# Designing a minibinder against an Emiliania huxleyi Knr4/Smi1-like protein

The target is a Knr4/Smi1-like domain-containing protein from the alga Emiliania huxleyi, possibly just one domain of it.

Target sequence: MLDVVREVCATLQALPSVECVELEERPKCSAASIAEWERQHSPLRLPNDYKARRLAPRAFLLSSDGLLLRWSVLHCRQRLPIGHMHLARLADLRPVPDSAFLTATGERRPELPSEAQLRAVELDASTSSGRVCLLYAGGEGRAQVWFQDASCSWSFIASSFVDYFRLMVLHRGLPRWQYQYTDAGLDSVAKAWWRAFAADRCGSDTENRAQQVEYDGEGRIRELAPGKRAARAV

Starting binder sequence: MKKKLNKKEFKKVADEFTDFKEELEKMKKDGEISKKEAKSILESVVKELKSKYDSLELELILNLLILEAMN

Structure prediction before any mutation:
């Protein structure tokens, strides 16, 4: 997974307007530190594709304790921070309070799964625009990736951590890119950045197609069937 | 046919636009032109650059400079 991030760094650095690309150096997580986190947050288990190489050959935490990639463009002879890819450090993977699943009247938000017990852990809460979470519904032990936007509404993004990671790489960490998977969609400023820096992966006229783009196992982008952007878990 | 920009060319065009923007801001401060006139001149330059260069990133970044200078 870090190899894919390093490829993104090289691609960004080659772009004419990109002034600075910084990938923060982070140590690997130990199996012991992961087990301690799971003990402290029992009965939650981190997804295998996130924590364990043998069960998921692309286990992220065994390569890097979170992720921080930042990049800037040339603006007024200075660098303007534009994009970032962020995943919280293991120590900062915090449970989401139960109140986050409720409306102001105390009812379960209707967009969420109907399972009796929901739990979530923040993968990325680095901006005020929303938070990306591992969401656990029921006792099956699999976490999906969901986004809670600034209006507190929840949207499904990906069926697994690996699928979310692929989407994050595809969008190059552009501002508010997760909003493409919400009913609100991208704001006009976020659309402008996407058109300038990501549209070449999907064609210049394909905002809706980019929401449906999928990485194959060889790192190539594939177009998805219309209307399936968030339903790939099935 | 529009020309693609490399890094050196991008920086040259972006710096030249920035220099011109700063000249217009001085004229605005001195009362020689209005805010609306300065904005219109800069927007015309962006349109001309858009016709010459195949670079959505240049267009976006120059429009951001106009927004910062005017508001």
């Amino acid at each position: 997974m870090l190899d894919v991030v390093r490829e993104v760094c090289a691609t960004l650095q080659a772009l004419p307007s990109v002034e600075c690309v910084e990938l923060e150096e982070r140590p690997k997580c130990s199996a012991a530190s992961i087990a301690e986190w799971e003990r402290q947050h029992s009965p939650l288990r981190l997804p295998n594709d996130y924590k364990a190489r043998r069960l998921a050959p692309r286990a992220f935490l065994l390569s890097s304790d979170g992720l921080l990639l930042r990049w800037s463009v040339l603006h007024c002879r200075q660098r303007l921070p534009i994009g970032h890819m962020h995943l919280a450090r293991l120590a900062d993977l915090r449970p989401v309070p139960d109140s986050a699943f409720l409306t102001a009247t105390g009812e379960r938000r209707p967009e969420l799964p109907s399972e009796a017990q929901l739990r979530a852990v923040e993968l990325d809460a680095s901006t005020s625009s929303g938070r990306v979470c591992l969401l656990y519904a029921g006792g099956e032990g699999r976490a999906q990736v969901w986004f809670q936007d600034a209006s507190c509404s929840w949207s499904f993004i990906a069926s697994s951590f690996v699928d979310y990671f692929r989407l994050m790489v595809l969008h190059r960490g552009l501002p508010r890119w997760q909003y493409q998977y919400t009913d609100a969609g991208l704001d006009s400023v976020a659309k402008a950045w996407w058109r300038a820096f990501a549209a070449d992966r999907c064609g210049s006229d394909t905002e809706n197609r980019a929401q449906q783009v999928e990485y194959d196992g060889e790192g190539r982008i594939r177009e998805l069937a219309p209307g399936k952007r968030a339903a790939r878990a099935v | 046919m529009k020309k693609k920009l490399n890094k050196k060319e991008f920086k040259k065009v972006a710096d030249e636009f920035t220099d011109f923007k700063e000249e217009l801001e001085k004229m605005k401060k001195d009362g020689e032109i209005s805010k609306k006139e300065a904005k219109s001149i800069l927007e015309s330059v962006v349109k001309e650059l858009k016709s010459k260069y195949d670079s959505l990133e240049l267009e976006l970044i120059l429009n951001l400079l106009i927004l910062e200078a005017m508001n």

The site spans three stretches of the target: Gln13 to Glu19, running from helix through loop to strand; Val73 to Arg77, a strand ending in a loop; and a helical patch from Ala192 to Phe197. The 71-residue binder meets it with helices 1 and 3.

All structures and outcomes here are computed, so they are plausible but untested predictions. Each round mutates the best binder so far, called the template, and is compared with it.

## Round 1: aspartate 15 to glutamine, glutamate 57 to lysine

This pair is predicted to bind much more weakly, with no reliable placement on the target. In the template, Asp15 on helix 1 makes a backbone hydrogen bond to the target's Arg77. Glu57 on helix 3 hydrogen-bonds to the side chain and backbone of target Ser17 and rests against Pro16 and Phe197. Lysine cannot accept those bonds, a likely cost, though neither mutation is tested alone.

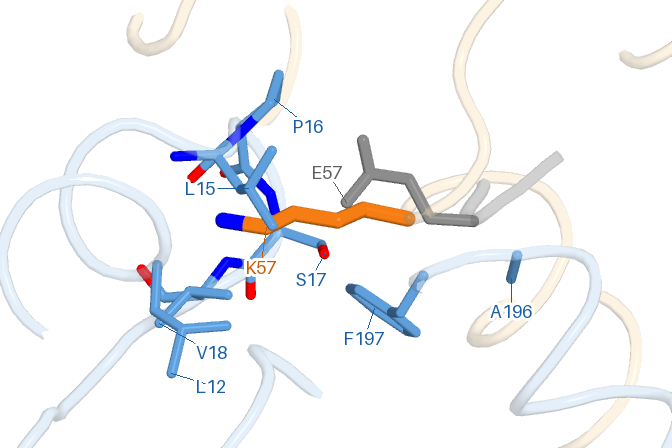
Glutamate 57 to lysine, overlaid on the template's pose near Pro16, Ser17 and Phe197, with the old side chain gray, the new orange and target residues blue. Only one of the repeated predictions is pictured each time, with dashes for its possible hydrogen bonds; the text follows the consensus of the predictions, so the two can differ.

## Round 2: phenylalanine 10 to tyrosine, aspartate 15 to asparagine

Tighter binding is predicted for these helix 1 mutations, and both enter the template. Tyr10 keeps the ring's contact with the target's Pro16 and Ser17 but leaves Leu74. Asn15 loses the backbone bond and only grazes target Leu74 and Arg77. The contacts do not explain the gain, and neither mutation can claim it alone.

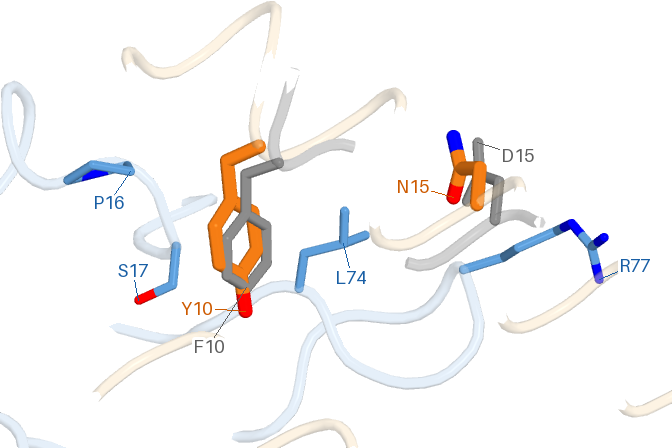
Phenylalanine 10 to tyrosine and aspartate 15 to asparagine, with target Pro16, Ser17, Leu74 and Arg77.

## Round 3: leucine 64 to lysine

With Lys64, the binder is predicted to bind far more weakly. Leu64 on helix 3 lies against the target's Trp193, whereas the variant finds no convincing pose. The indole ring probably favors a branched hydrocarbon over a charge that is costly to bury.

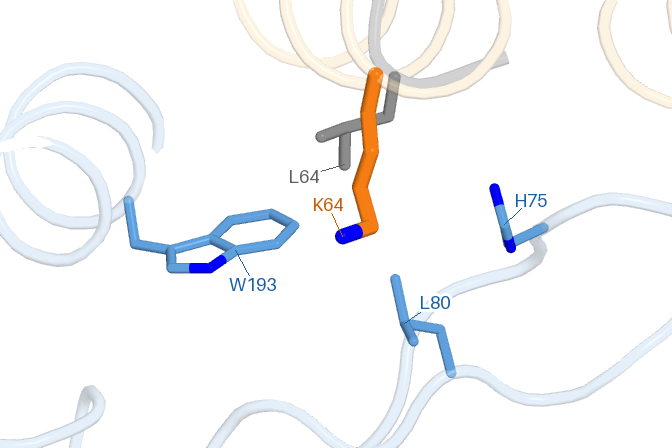
Leucine 64 to lysine, near target His75, Leu80 and Trp193.

## Round 4: isoleucine 61 to leucine, leucine 64 to lysine

Together these are predicted to bind much more weakly. The template's Ile61 and Leu64 cover target Val73 and Trp193 respectively, but the variant cannot be placed with confidence. Lys64 alone did as much, so we learn little about Leu61.

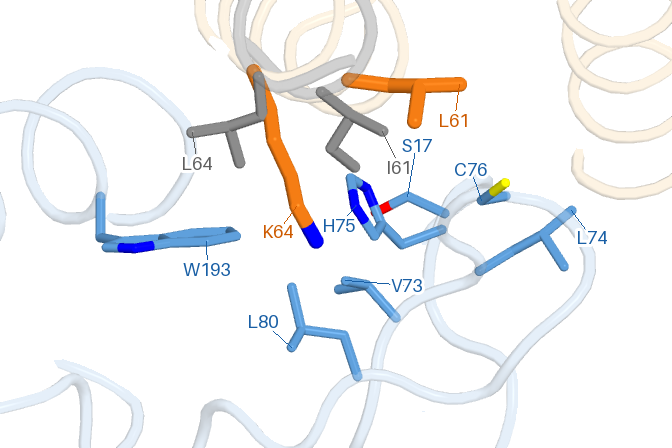
Isoleucine 61 to leucine and leucine 64 to lysine, overlaid on the template's pose near target Val73 and Trp193.

## Round 5: threonine 18 to aspartate

Asp18 is predicted to bind far more weakly, and no dependable pose emerges. Thr18 on helix 1 sits against the target's Cys76 and Arg77. An acid beside arginine looks attractive, but the binder's Asp19 and Glu22 already pair with it. Another acid may crowd them while giving up threonine's methyl group.

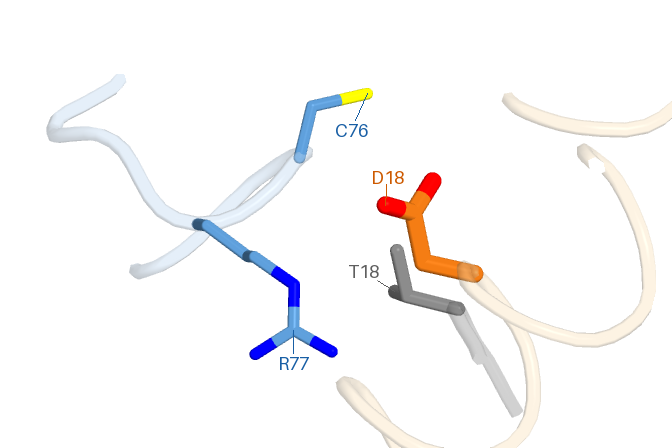
Threonine 18 to aspartate, beside target Cys76 and Arg77.

## Round 6: isoleucine 61 to leucine

On its own, Leu61 is predicted to bind more weakly. Both isomers touch the target's Val73, so the contacts offer no explanation. Isoleucine's branch near the backbone may simply fit better.

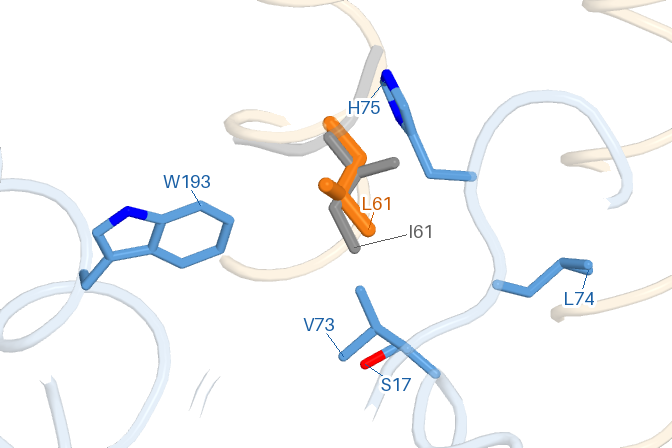
Isoleucine 61 to leucine, with target Val73, His75 and Trp193.

## Round 7: leucine 65 to methionine

Met65 is predicted to bind more tightly and joins the template. Like leucine, it reaches from helix 3 to the target's His75 and Cys76. Its longer, flexible, sulfur-bearing chain plausibly settles more closely against them.

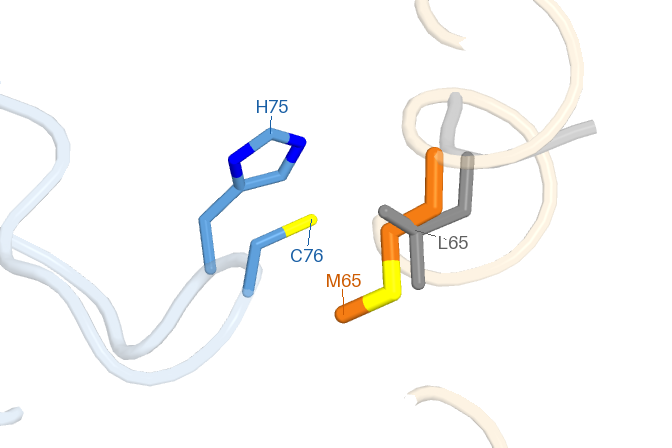
Leucine 65 to methionine, beside target His75 and Cys76.

## Round 8: threonine 18 to aspartate, leucine 60 to valine

Much weaker binding is predicted for this combination. Asp18 forms a salt bridge with the target's Arg77, but the binder's Glu22 loses its own, suggesting competition. Val60 on helix 3 retains leucine's contacts with target Ala192, Trp193 and Ala196. Elsewhere, binder Leu56 leaves Ala196, while binder Asn15 and Glu59 gain Arg77 and Arg195 respectively. Given round 5, Asp18 is the likelier cause.

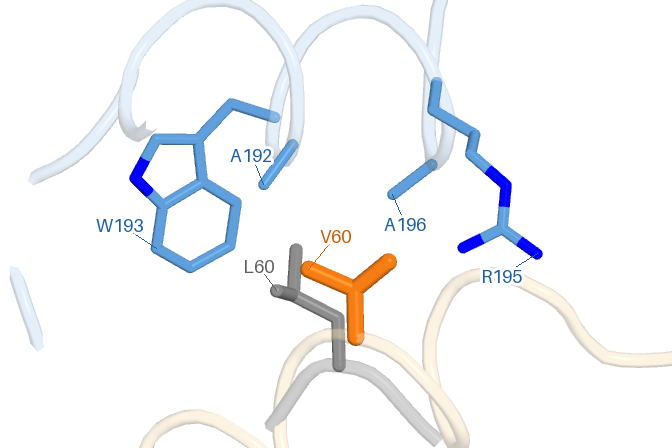
Leucine 60 to valine, with target Ala192, Trp193, Arg195 and Ala196.

## Round 9: threonine 18 to aspartate, leucine 64 to lysine

The double mutant is predicted to bind far more weakly and has no trustworthy pose. It replaces Thr18, against target Cys76 and Arg77, and Leu64, now against target His75. Evidently the opposite charges do not compensate for each other.

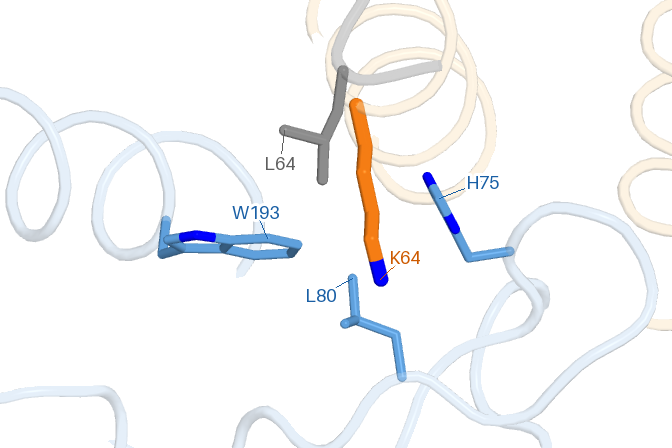
Leucine 64 to lysine, overlaid on the template's pose near target His75 and Trp193.

## Round 10: threonine 18 to aspartate

Alone on the Met65 template, Asp18 is again predicted to bind much more weakly. No credible pose replaces threonine's fit against the target's Cys76 and Arg77.

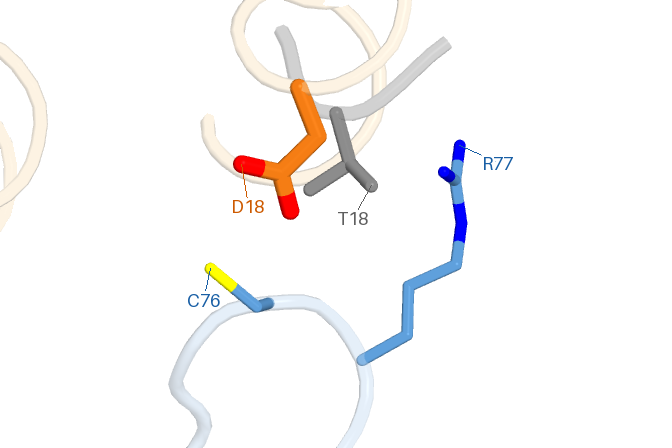
Threonine 18 to aspartate, next to target Cys76 and Arg77.

## Round 11: leucine 64 to lysine

The prediction for Lys64 is once more far weaker binding, without a settled pose. Leucine contacts the target's His75 here, and a charge seems unwelcome whichever ring it faces.

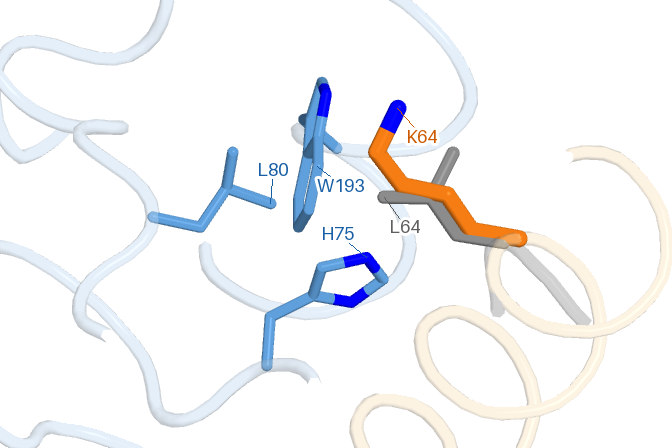
Leucine 64 to lysine, with target His75, Leu80 and Trp193.

## Round 12: alanine 38 to glycine

Gly38 is predicted to bind more tightly and is carried forward. The position lies on helix 2, and neither residue makes lasting contact with the target. Glycine usually loosens a helix, so it might let the fold adjust, but the contacts give no explanation.

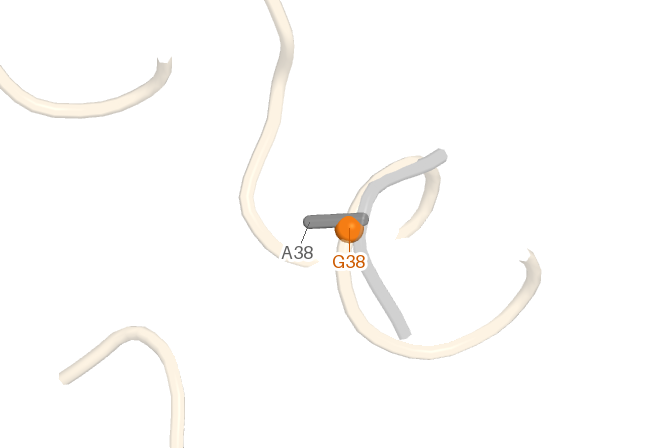
Alanine 38 to glycine, with no target residue close enough to draw.

## Round 13: threonine 18 to aspartate, methionine 65 to leucine

This variant is predicted to bind much more weakly. Asp18 merely brushes the target's Cys76 and Arg77, while Leu65 keeps target His75 and Cys76. Binder Glu22 again loses its bridge to Arg77, although binder Asn15 gains contact there and binder Lys11 pairs with target Glu19. Earlier rounds suggest both mutations contribute.

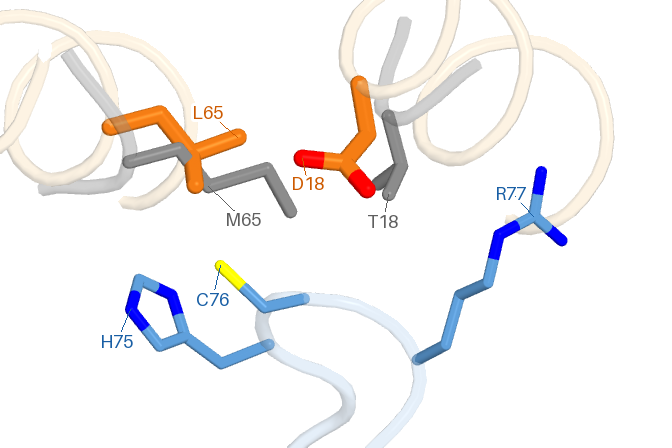
Threonine 18 to aspartate and methionine 65 to leucine, with target His75, Cys76 and Arg77.

## Round 14: threonine 18 to aspartate, leucine 64 to lysine

On the Gly38 template, this pair is still predicted to bind far more weakly, and its placement is uncertain. Charges again replace the neutral side chains covering target Cys76, Arg77 and Trp193.

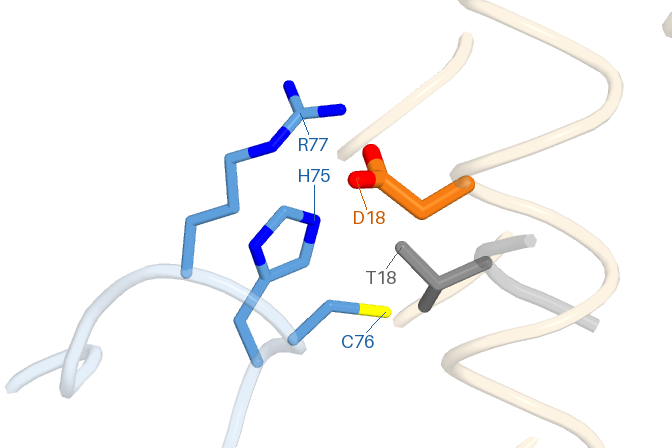
Threonine 18 to aspartate, near target His75, Cys76 and Arg77.

## Round 15: leucine 60 to valine, methionine 65 to leucine

These two are predicted to bind more weakly. Both keep their target partners, and binder Glu59 and Ile61 gain target Arg195 and Trp193 respectively. Undoing round 7 could account for the decline, though valine's share is unresolved.

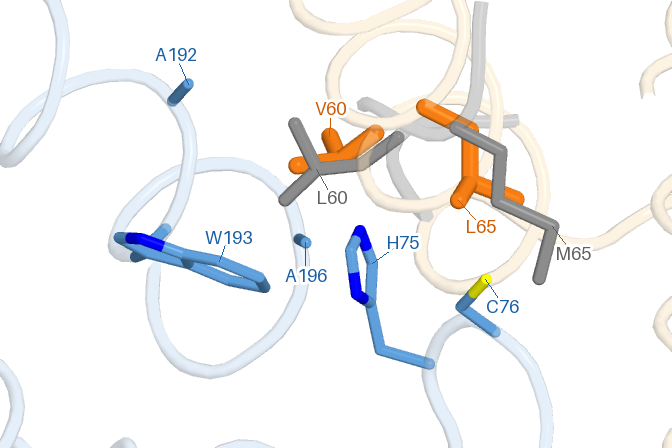
Leucine 60 to valine and methionine 65 to leucine, with target His75, Cys76, Ala192, Trp193 and Ala196.

## Round 16: phenylalanine 20 to isoleucine, leucine 60 to valine

Predicted binding is essentially unchanged, and the template stays. Position 20 on helix 1 has no stable target contact with either residue. Val60 still meets target Ala192, Trp193 and Ala196, while binder Ile61 gains Trp193 and binder Leu56 loses Ala196. The smaller hydrophobe seems tolerated, at least alongside Ile20.

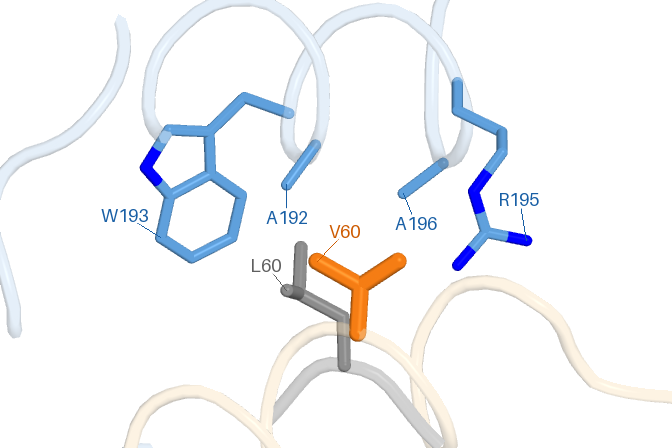
Leucine 60 to valine, beside target Ala192, Trp193 and Ala196.

## Round 17: methionine 65 to glutamine

Gln65 is predicted to bind much more weakly. It keeps the target's His75 but loses Cys76, and binder Ile61 slips off target Val73. A new bridge from binder Lys11 to target Glu19 does not compensate. Glutamine has roughly methionine's reach, so its polar tip is the probable problem.

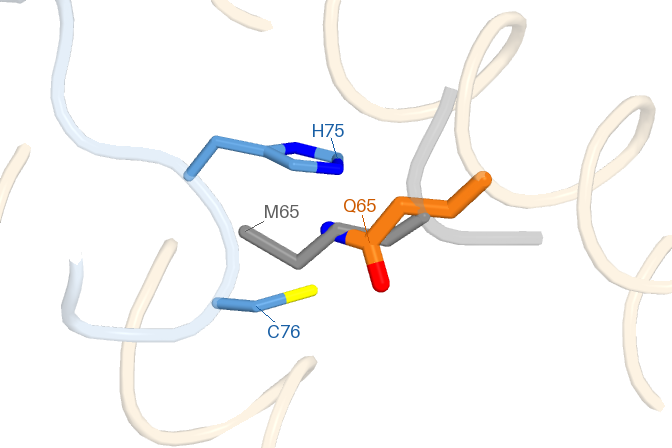
Methionine 65 to glutamine, beside target His75 and Cys76.

## The final design

The best design is that of round 12, carrying Tyr10, Asn15, Gly38 and Met65. It has a confidently modelled interface and is predicted to bind much more tightly than the starting binder.

Final sequence: MKKKLNKKEYKKVANEFTDFKEELEKMKKDGEISKKEGKSILESVVKELKSKYDSLELELILNLMILEAMN

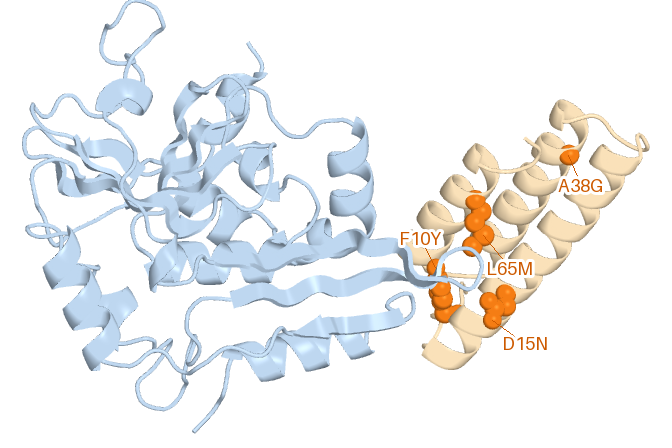
The final complex, with the target pale blue, the binder pale orange and side chains that differ from the start as orange spheres.

## What this target wants from a binder

The predictions favor a nonpolar face on helix 3. That means Leu56 on the target's Ala196, leucine or perhaps valine at 60 on the same helix, and Leu64 by target Trp193. Isoleucine is preferred at 61 against target Val73, and methionine at 65 against target His75 and Cys76.

Polar contacts flank this face. Binder Glu57 and Glu68 hydrogen-bond to target Ser17 and His75 respectively. On helix 1, Lys7 bonds to the backbone of target Gln13, Leu15 and Val18, Tyr10 covers target Pro16 and Ser17, and Lys11 rests on target Leu74. The target's Arg77 is held by the binder's Asp19 and Glu22, with neutral Thr18 alongside. Of these positions, only 18 was varied alone.

The predictions argue against aspartate at 18, lysine at 64, glutamine at 65 and, less certainly, lysine at 57. Here, well-fitted neutral side chains appear to count for more than an extra salt bridge.